The starting design is a 94-residue helical minibinder set against a type II toxin-antitoxin system HicA family toxin from the Parcubacteria group.

Target sequence: MPEEDKIQRKELWRSLNNVRQGDWEKAGKRLGLDVFRYYGKGDHYVIRDPAYPDPSDYRGLITTVDKALNKISNQKIFKQILNCGIPEDNIWRALKMLK

Starting binder: SNDFIDLYKEYRERLKKAKTKKEKIDVLQDILKKLKALLKSESGKKLSKKSKKEIEDDVKNATDDLNNPEKKGITVREMIEIVTLILVKAIENA

The predicted pose of the binder on its target:
């Protein structure tokens, strides 16, 4: 089944257009994930599972966060973090969208 | 088998054996050269025009960064992650 069918906070899901690259960096750190900033062309972050510290190991790659984000790209990032087994509300709290 | 997967496996094996910063940079440079060649080969035809162009641009940018990593403040770890991302993108889009 599509992973979207498991989102419980539908109002927050529909409002993901307001999330910026820096919000994801902070959320990743609050969730205890490894967050790396790349300063090359296209400036982006990589969010990785700390269980796989080797940067060449594809199993640790959770998602990338580009500088230009929209609702669809933010929803993709959210789903990729959710698919790691992190509870949905932990992600909302890490984004400061839920108390 | 998928040639991009085979290149990724070679990449991982060679990185495990590389002990110095220079050895790791040499691996990264050679892997990008091989990836550039694969993109021009029959393997590259498995990619859409858009994906191929994006990956080719990524390869060029990463190659440029490797030529001047300390000037841009980019670490070897960052370059490893960049090259890994490019290979995964090629694997996923082929």
């Amino acid at each position: 089944m599509p992973e979207e069918d498991k989102i419980q906070r539908k109002e927050l899901w529909r409002s993901l257009n307001n999330v910026r690259q820096g919000d994801w960096e902070k959320a990743g750190k609050r969730l205890g994930l490894d967050v790396f900033r790349y300063y090359g062309k296209g400036d982006h972050y990589v969010i990785r599972d700390p269980a796989y510290p080797d940067p060449s190991d594809y199993r640790g790659l959770i998602t990338t966060v580009d500088k230009a984000l929209n609702k669809i790209s933010n929803q993709k990032i959210f789903k990729q973090i959710l698919n790691c087994g992190i509870p949905e509300d932990n992600i909302w709290r890490a984004l400061k969208m839920l108390k | 088998s998928n040639d991009f997967i085979d290149l990724y496996k070679e990449y991982r094996e060679r990185l495990k054996k590389a002990k110095t910063k220079k050895e790791k940079i040499d691996v990264l440079q050679d892997i990008l050269k091989k990836l550039k060649a694969l993109l021009k080969s029959e393997s590259g035809k498995k990619l859409s025009k858009k994906s191929k162009k994006e990956i080719e641009d990524d390869v060029k940018n990463a190659t440029d960064d490797l030529n001047n990593p300390e000037k841009k403040g980019i670490t070897v770890r960052e370059m490893i992650e960049i090259v890994t991302l490019i290979l995964v993108k090629a694997i996923e889009n082929a």

Nothing here was measured experimentally: both the structures and the effects on binding are computational predictions.

The binder sits on the target mainly through two helices. From helix 1, Tyr8, Tyr11 and Arg12 meet the target's stretch from Asp54 to Tyr58, most of which is loop. Helix 5 lies along that same loop and reaches across to Phe36, Tyr38, Arg48 and Thr64 on the target's strands. Each mutant is made from, and compared with, the best design so far, called the reference.

## Glu78 to Asn, Glu81 to Lys

Both helix 5 glutamates rest against target Tyr38. Glu81 also hydrogen bonds to it, touches target Pro55 and forms a salt bridge with target Arg48. When these substitutions are introduced into the reference, predicted binding declines sharply.

No reliable bound arrangement emerges. A lysine near the positive Arg48 could be repelled, though its effect cannot be separated from that of Asn78.

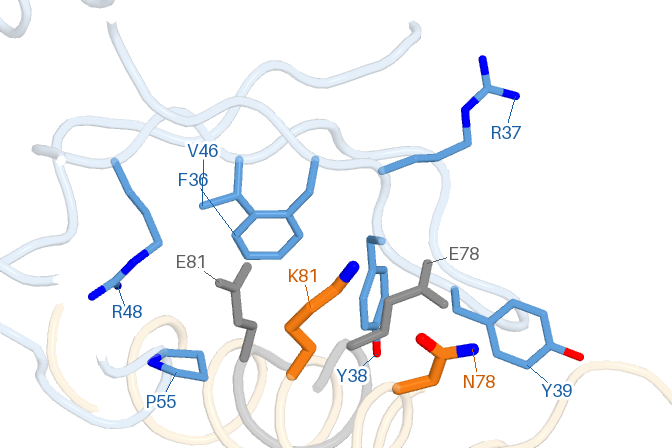
Glu81 to Lys and Glu78 to Asn near target Phe36, Tyr38 and Arg48, with old side chains gray, new ones orange and target residues blue. In every panel, a dashed line is a polar contact in that particular model; the text follows the consensus of the predictions, so the two can differ.

## Leu15 to Met, Glu81 to Asp

Leu15, in helix 1, grazes target Ser56, while Glu81 meets target Tyr38, Arg48 and Pro55. The computed result for this pair is essentially unaltered binding.

Met15 settles against Ser56, and binder Val88 picks up target Tyr58. The shorter Asp81 loses Pro55 but keeps the hydrogen bond and salt bridge, so the small changes may cancel. The starting design remains the reference.

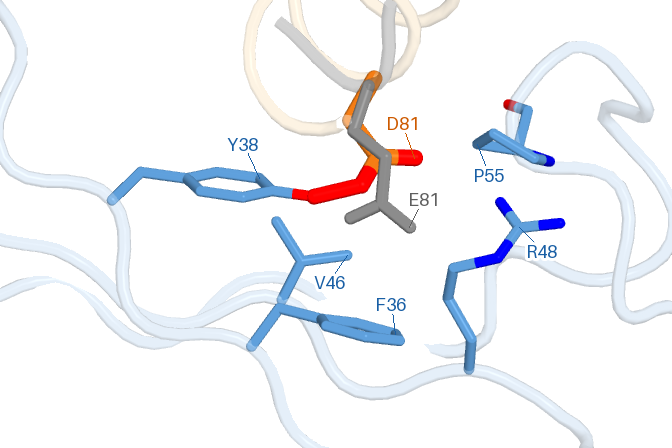
Glu81 to Asp beside target Tyr38, Arg48 and Pro55.

## Asn61 to His

Binder Asn61 sits in helix 4, just within reach of the target's loop residue Lys41. For the His61 mutant, we'd expect binding to be stronger than the reference's.

The histidine lies against Lys41, and its broader ring probably offers the lysine more surface to rest on. The gain comes even though binder Glu78 and Glu81 lose contact with target Tyr38. His61 is carried forward in the new reference.

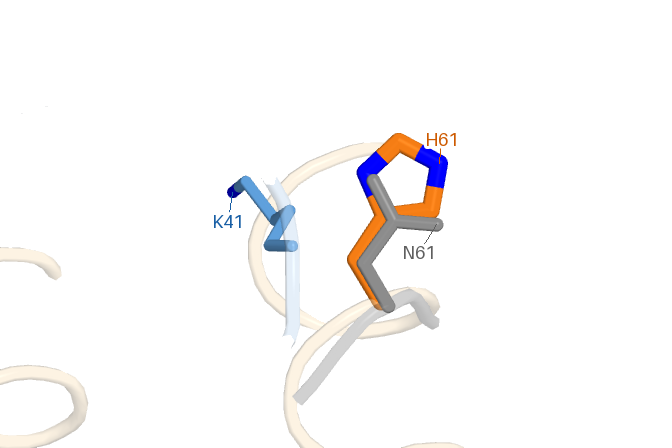
Asn61 to His next to target Lys41.

## Arg12 to Ser

Arg12, in helix 1, forms salt bridges with target Asp54 and Asp57 and a hydrogen bond with target Ser56. What is modeled here is a serine in its place, and it appears to impair binding.

Ser12 makes no lasting contact with the target. A long, positive side chain suits this acidic loop, and serine presumably lacks both the reach and the charge. Arg12 stays.

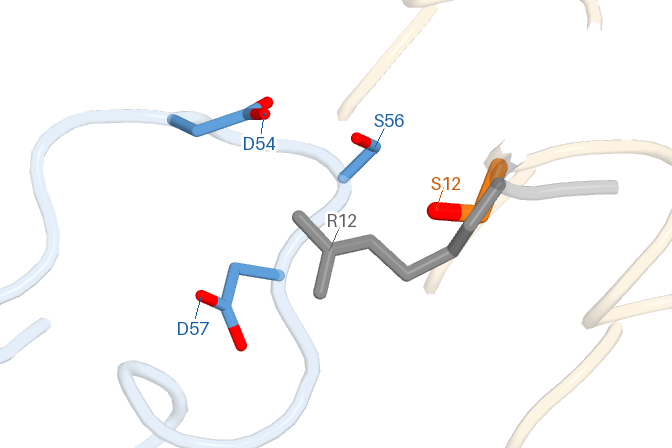
Arg12 to Ser facing target Asp54, Ser56 and Asp57.

## Ile5 to Met, Asp65 to Asn

Ile5, in helix 1, has no consistent partner on the target, and Asp65, in helix 4, only brushes target Gly40. Together, these substitutions are predicted to weaken binding.

Met5 just reaches target Tyr58, which binder Val88 now also meets, and Asn65 still brushes Gly40. These contacts do not explain the decline, and neither substitution is kept.

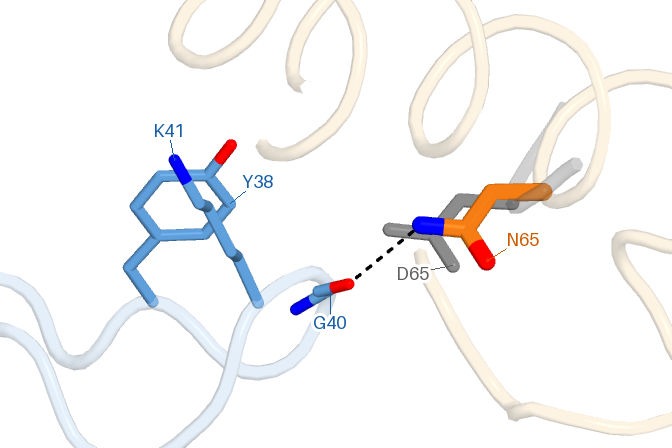
Asp65 to Asn near target Tyr38, Gly40 and Lys41.

## Tyr8 to Glu

Binder Tyr8 leans on target Tyr58 and hydrogen bonds to the target backbone at Ser56 and Tyr58. When glutamate is introduced here, predicted binding falls steeply.

The mutant cannot be placed on the target with confidence. Glutamate probably fails to replace either the ring's packing or the hydroxyl's hydrogen bonding, and it brings negative charge toward an already acidic loop.

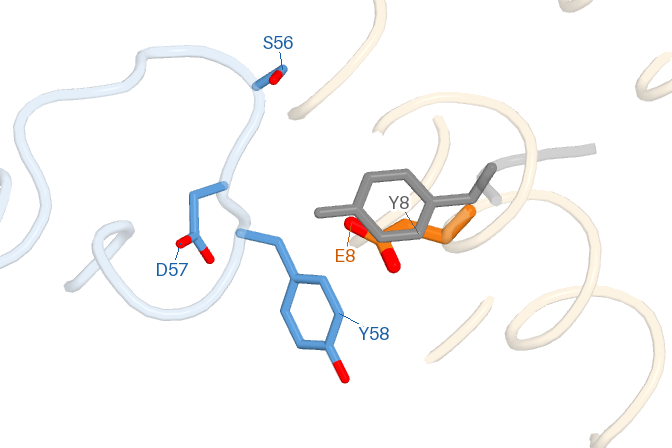
Tyr8 to Glu alongside target Ser56, Asp57 and Tyr58.

## Asp58 to His, Asp65 to Asn

These helix 4 aspartates make only glancing contacts, Asp58 with target Lys41 and Asp65 with target Gly40. Computed binding for the double mutant is about the same as before.

His58 rests on target Tyr38 and hydrogen bonds to it, while Asn65 skims target Tyr39. Either the new contact adds little in this setting or Asn65 offsets it. The reference does not change.

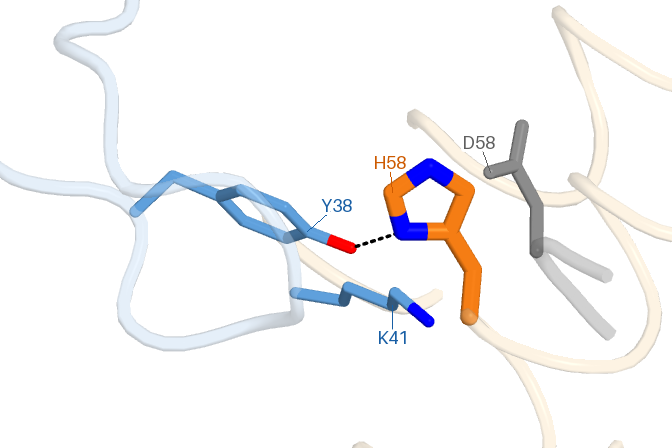
Asp58 to His with target Tyr38 and Lys41.

## Ile82 to Val

Ile82, in helix 5, presses against target Tyr38. For the Val82 mutant, we'd expect binding on par with the reference's.

Valine is one carbon smaller but still branched and hydrophobic, and it keeps the contact with Tyr38. The extra carbon seems dispensable, but removing it brings no advantage, so Ile82 stays.

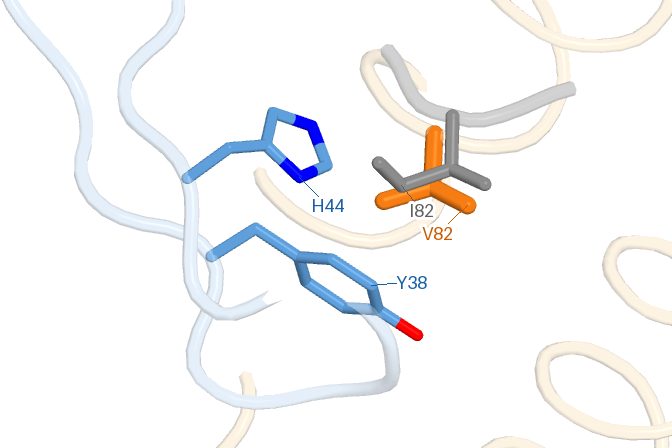
Ile82 to Val near target Tyr38 and His44.

## Ile82 to Leu, Leu85 to Phe

Binder Ile82 touches target Tyr38, and Leu85, a helical turn along, lies against target Leu61 and Thr64. Modeled together, the two substitutions appear to impair binding.

Leu82 still meets Tyr38, whereas Phe85 keeps Thr64 and loses Leu61. A flat, rigid ring may fit this patch less well than leucine does, although the changed shape at position 82 could contribute too.

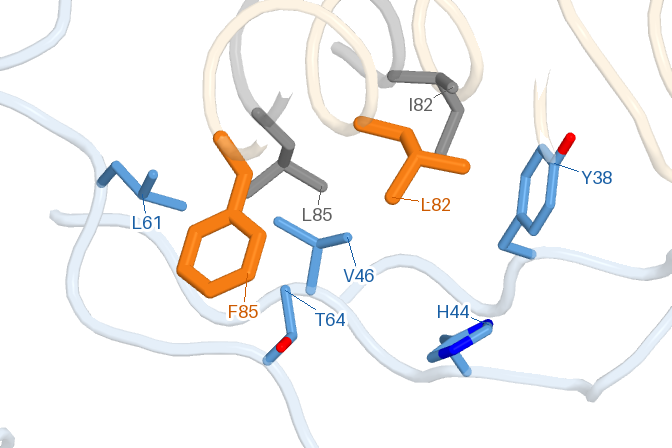
Leu85 to Phe and Ile82 to Leu among target Tyr38, Leu61 and Thr64.

## Glu54 to Asp

Binder Glu54, in helix 4, has no persistent contact with the target. Shortening it to aspartate leaves predicted binding essentially unchanged.

The new aspartate does form a salt bridge with target Lys41. Such pairs often yield little at a protein surface, where water competes for both charges, and that may be the case here. The substitution is not kept.

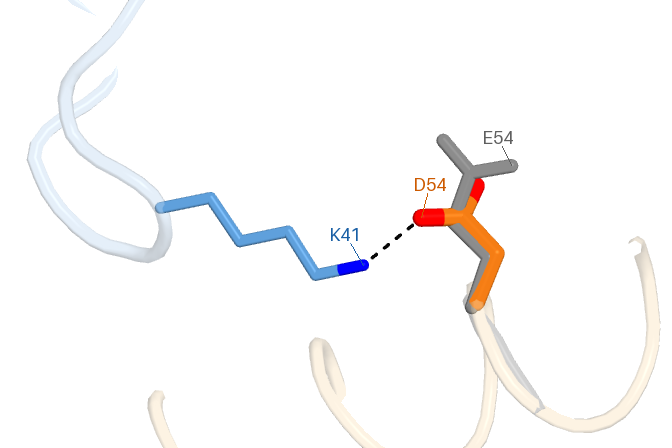
Glu54 to Asp near target Lys41, with the old binder laid onto the new pose.

## Lys89 to Gln

Lys89, toward the end of helix 5, does not regularly touch the target. When glutamine is introduced here, predicted binding holds steady.

Gln89 finds no partner either, which likely explains the indifference. The neighboring Val88 gains a contact with target Tyr58, without evident benefit, and the reference stands.

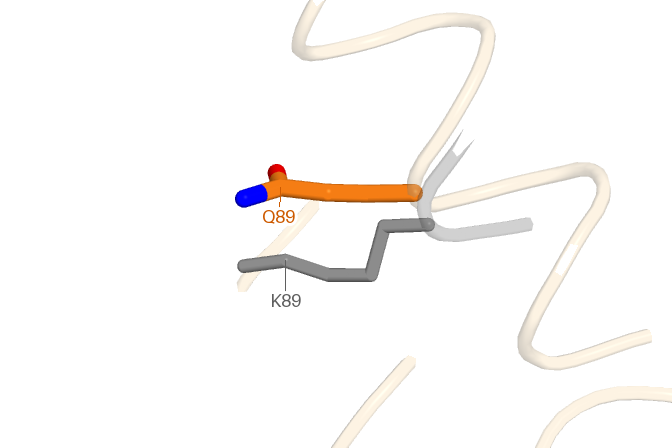
Lys89 to Gln, with no target residue close enough to be drawn.

## Tyr11 to Ile

Tyr11, in helix 1, lies against target Ser56. The computed effect of an isoleucine here is weaker binding.

Ile11 no longer holds that contact, and the interface shifts elsewhere. Binder Thr84 loses its hydrogen bond to the backbone of target Pro55, and binder Leu85 leaves target Thr64. Binder Glu81 regains target Tyr38 and binder Val88 meets target Tyr58, but these do not compensate. The long aromatic side chain may help seat the whole binder on the loop.

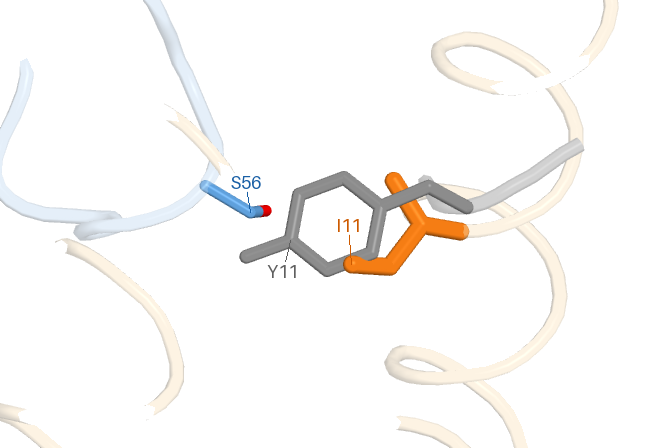
Tyr11 to Ile beside target Ser56.

## Asp58 to His, Glu81 to Val

In the reference, binder Asp58 grazes target Lys41, and binder Glu81 rests on target Phe36 and Pro55. For this double mutant, we'd expect binding to be much stronger than the reference's.

His58 again lies on target Tyr38 and hydrogen bonds to it. Val81 nestles against target Phe36, Val46 and Arg48, while binder Arg12 gives up its salt bridge to target Asp57.

A compact hydrophobic residue plausibly suits this largely nonpolar strand surface better than a charged one. His58 brought no gain when paired with Asn65, which points toward Val81, but the two may work together. Both are carried forward in the new reference.

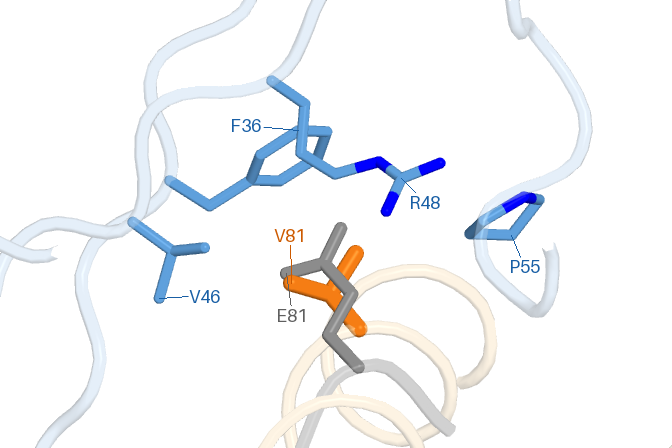
Glu81 to Val among target Phe36, Val46, Arg48 and Pro55.

## Thr84 to Ala, Ile86 to Val

In helix 5, Thr84 hydrogen bonds to the backbone of target Pro55 and touches target Ser56, while Ile86 skims target Tyr38. What is modeled is a smaller residue at each position, and the pair appears to impair binding severely.

Ala84 keeps Ser56 but has no hydroxyl for the hydrogen bond, and Val86 falls out of contact. Binder His58 also loses its hydrogen bond to Tyr38, although binder Arg77 and Val81 gain target Phe36 and Pro55, respectively. The missing hydroxyl is a likely cause, but neither substitution is tested alone.

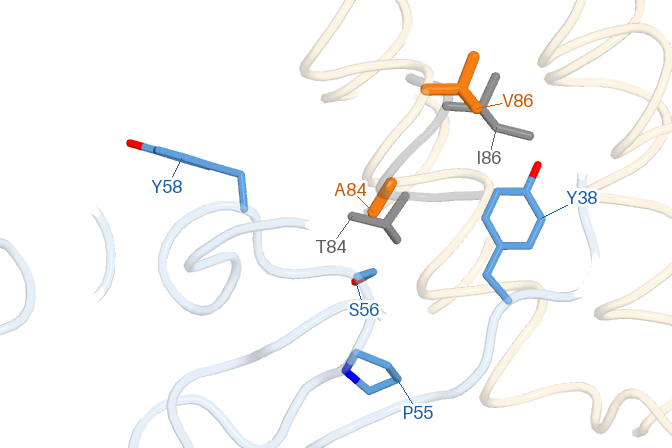
Thr84 to Ala and Ile86 to Val near target Tyr38, Pro55 and Ser56.

## Val81 to Ala

Binder Val81 sits against target Phe36, Val46 and Arg48. Trimming it to alanine is predicted to weaken binding.

Ala81 only brushes target Arg48 and Pro55, leaving Phe36 and Val46 behind. This single substitution suggests that being uncharged is not enough at this position, and that valine's two methyl groups fill useful space.

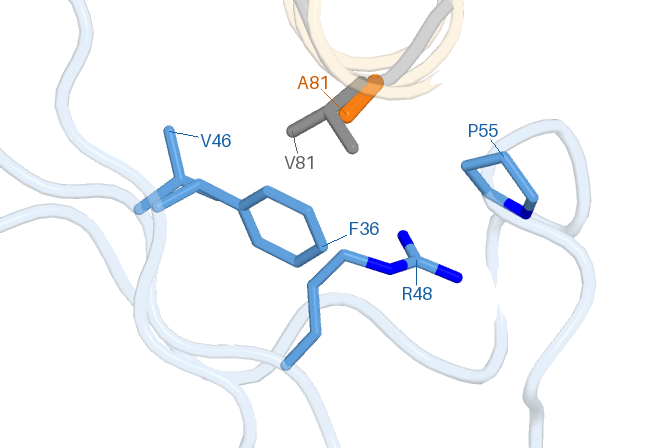
Val81 to Ala facing target Phe36, Val46, Arg48 and Pro55.

## Glu78 to Arg, Leu85 to Phe

Binder Glu78 now lightly touches target Phe36, and binder Leu85 is in contact with target Tyr38, Leu61 and Thr64. When both substitutions enter the reference, predicted binding drops a long way.

There is no dependable structure of the complex to inspect. Both mutants carrying Phe85 fare poorly, which casts suspicion on the ring, but Arg78 also adds positive charge to a helix that faces target Arg48. Either could be responsible.

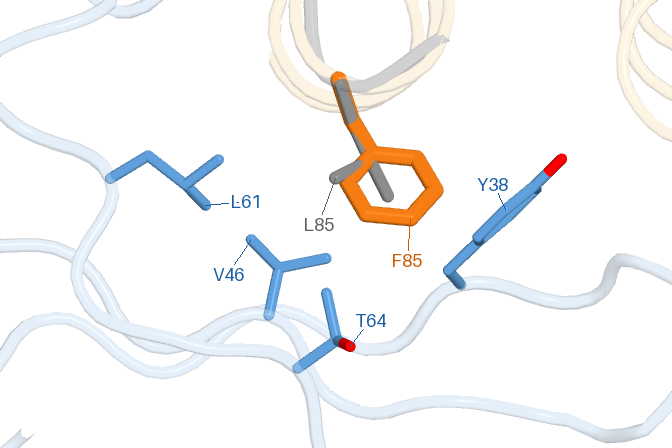
Leu85 to Phe near target Tyr38, Leu61 and Thr64, with the mutant laid onto the earlier design's pose.

## Tyr8 to Val, Glu78 to Phe

Binder Tyr8 holds the backbone of target Ser56 and Tyr58 and leans on the latter, while binder Glu78 sits at the edge of target Phe36. The computed result for this pair is far weaker binding.

Again, no trustworthy bound pose appears. Valine has neither tyrosine's ring nor its hydroxyl, and the earlier glutamate mutant suggests that losing Tyr8 could be enough to explain this. The contribution of Phe78 is unknown.

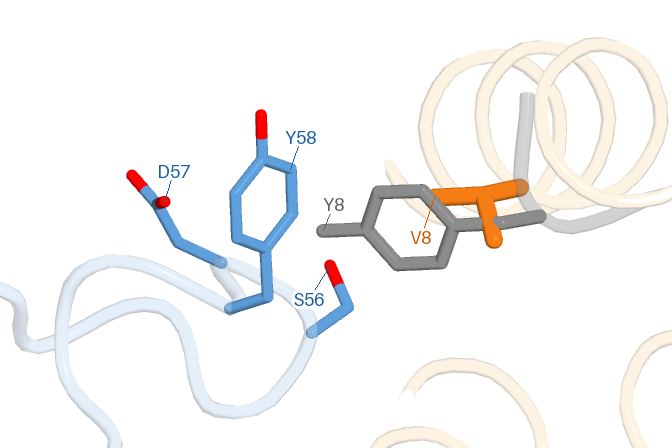
Tyr8 to Val alongside target Ser56, Asp57 and Tyr58.

## Val81 to Trp

Here tryptophan replaces the binder valine that meets target Phe36, Val46 and Arg48. For the Trp81 mutant, we'd expect binding to be much weaker than the reference's.

Trp81 touches target Phe36, Arg48 and Pro55 but loses Val46, and binder Ile82 gains Phe36. The large ring is probably too bulky to settle where valine does. With alanine also falling short, this site seems selective for size.

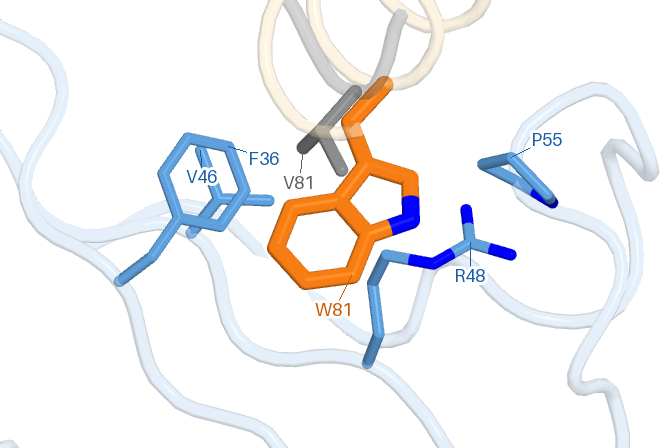
Val81 to Trp among target Phe36, Val46, Arg48 and Pro55.

## What the target wants

The best design carries Asp58 to His, Asn61 to His and Glu81 to Val. It is predicted to bind far more strongly than the starting design, and its interface is modeled with confidence.

Final binder: SNDFIDLYKEYRERLKKAKTKKEKIDVLQDILKKLKALLKSESGKKLSKKSKKEIEDHVKHATDDLNNPEKKGITVREMIVIVTLILVKAIENA

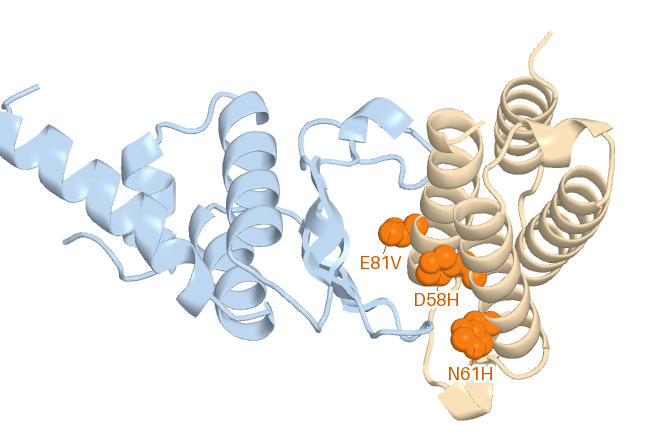
The whole final complex, with the target pale blue, the binder pale orange and the side chains that differ from the start shown as orange spheres.

Along the target's stretch from Pro53 to Tyr58, the predictions favor keeping the grip the binder starts with. That means tyrosine at binder position 8 for packing and backbone hydrogen bonds, a large aromatic residue at 11 against target Ser56, and arginine at 12 for target Asp54. Binder Thr84 probably adds an important backbone hydrogen bond. Binder Arg77 and Ile80 also line this loop, though neither is varied.

On the target's strands, the predictions favor hydrophobic side chains of moderate size: valine at binder position 81, isoleucine or valine at 82, and probably leucine at 85. Helix 4 extends the interface, with His61 against target Gly40 and Lys41, and His58 on target Tyr38, although the latter's separate benefit is unproven.

The predictions argue against replacing the helix 1 tyrosines or arginine with shorter residues, and against either alanine or tryptophan at binder position 81. Lysine at 81, alanine at 84 and phenylalanine at 85 also look risky, though each appears only alongside another substitution. An added contact at the rim, even a salt bridge, does not by itself ensure stronger predicted binding.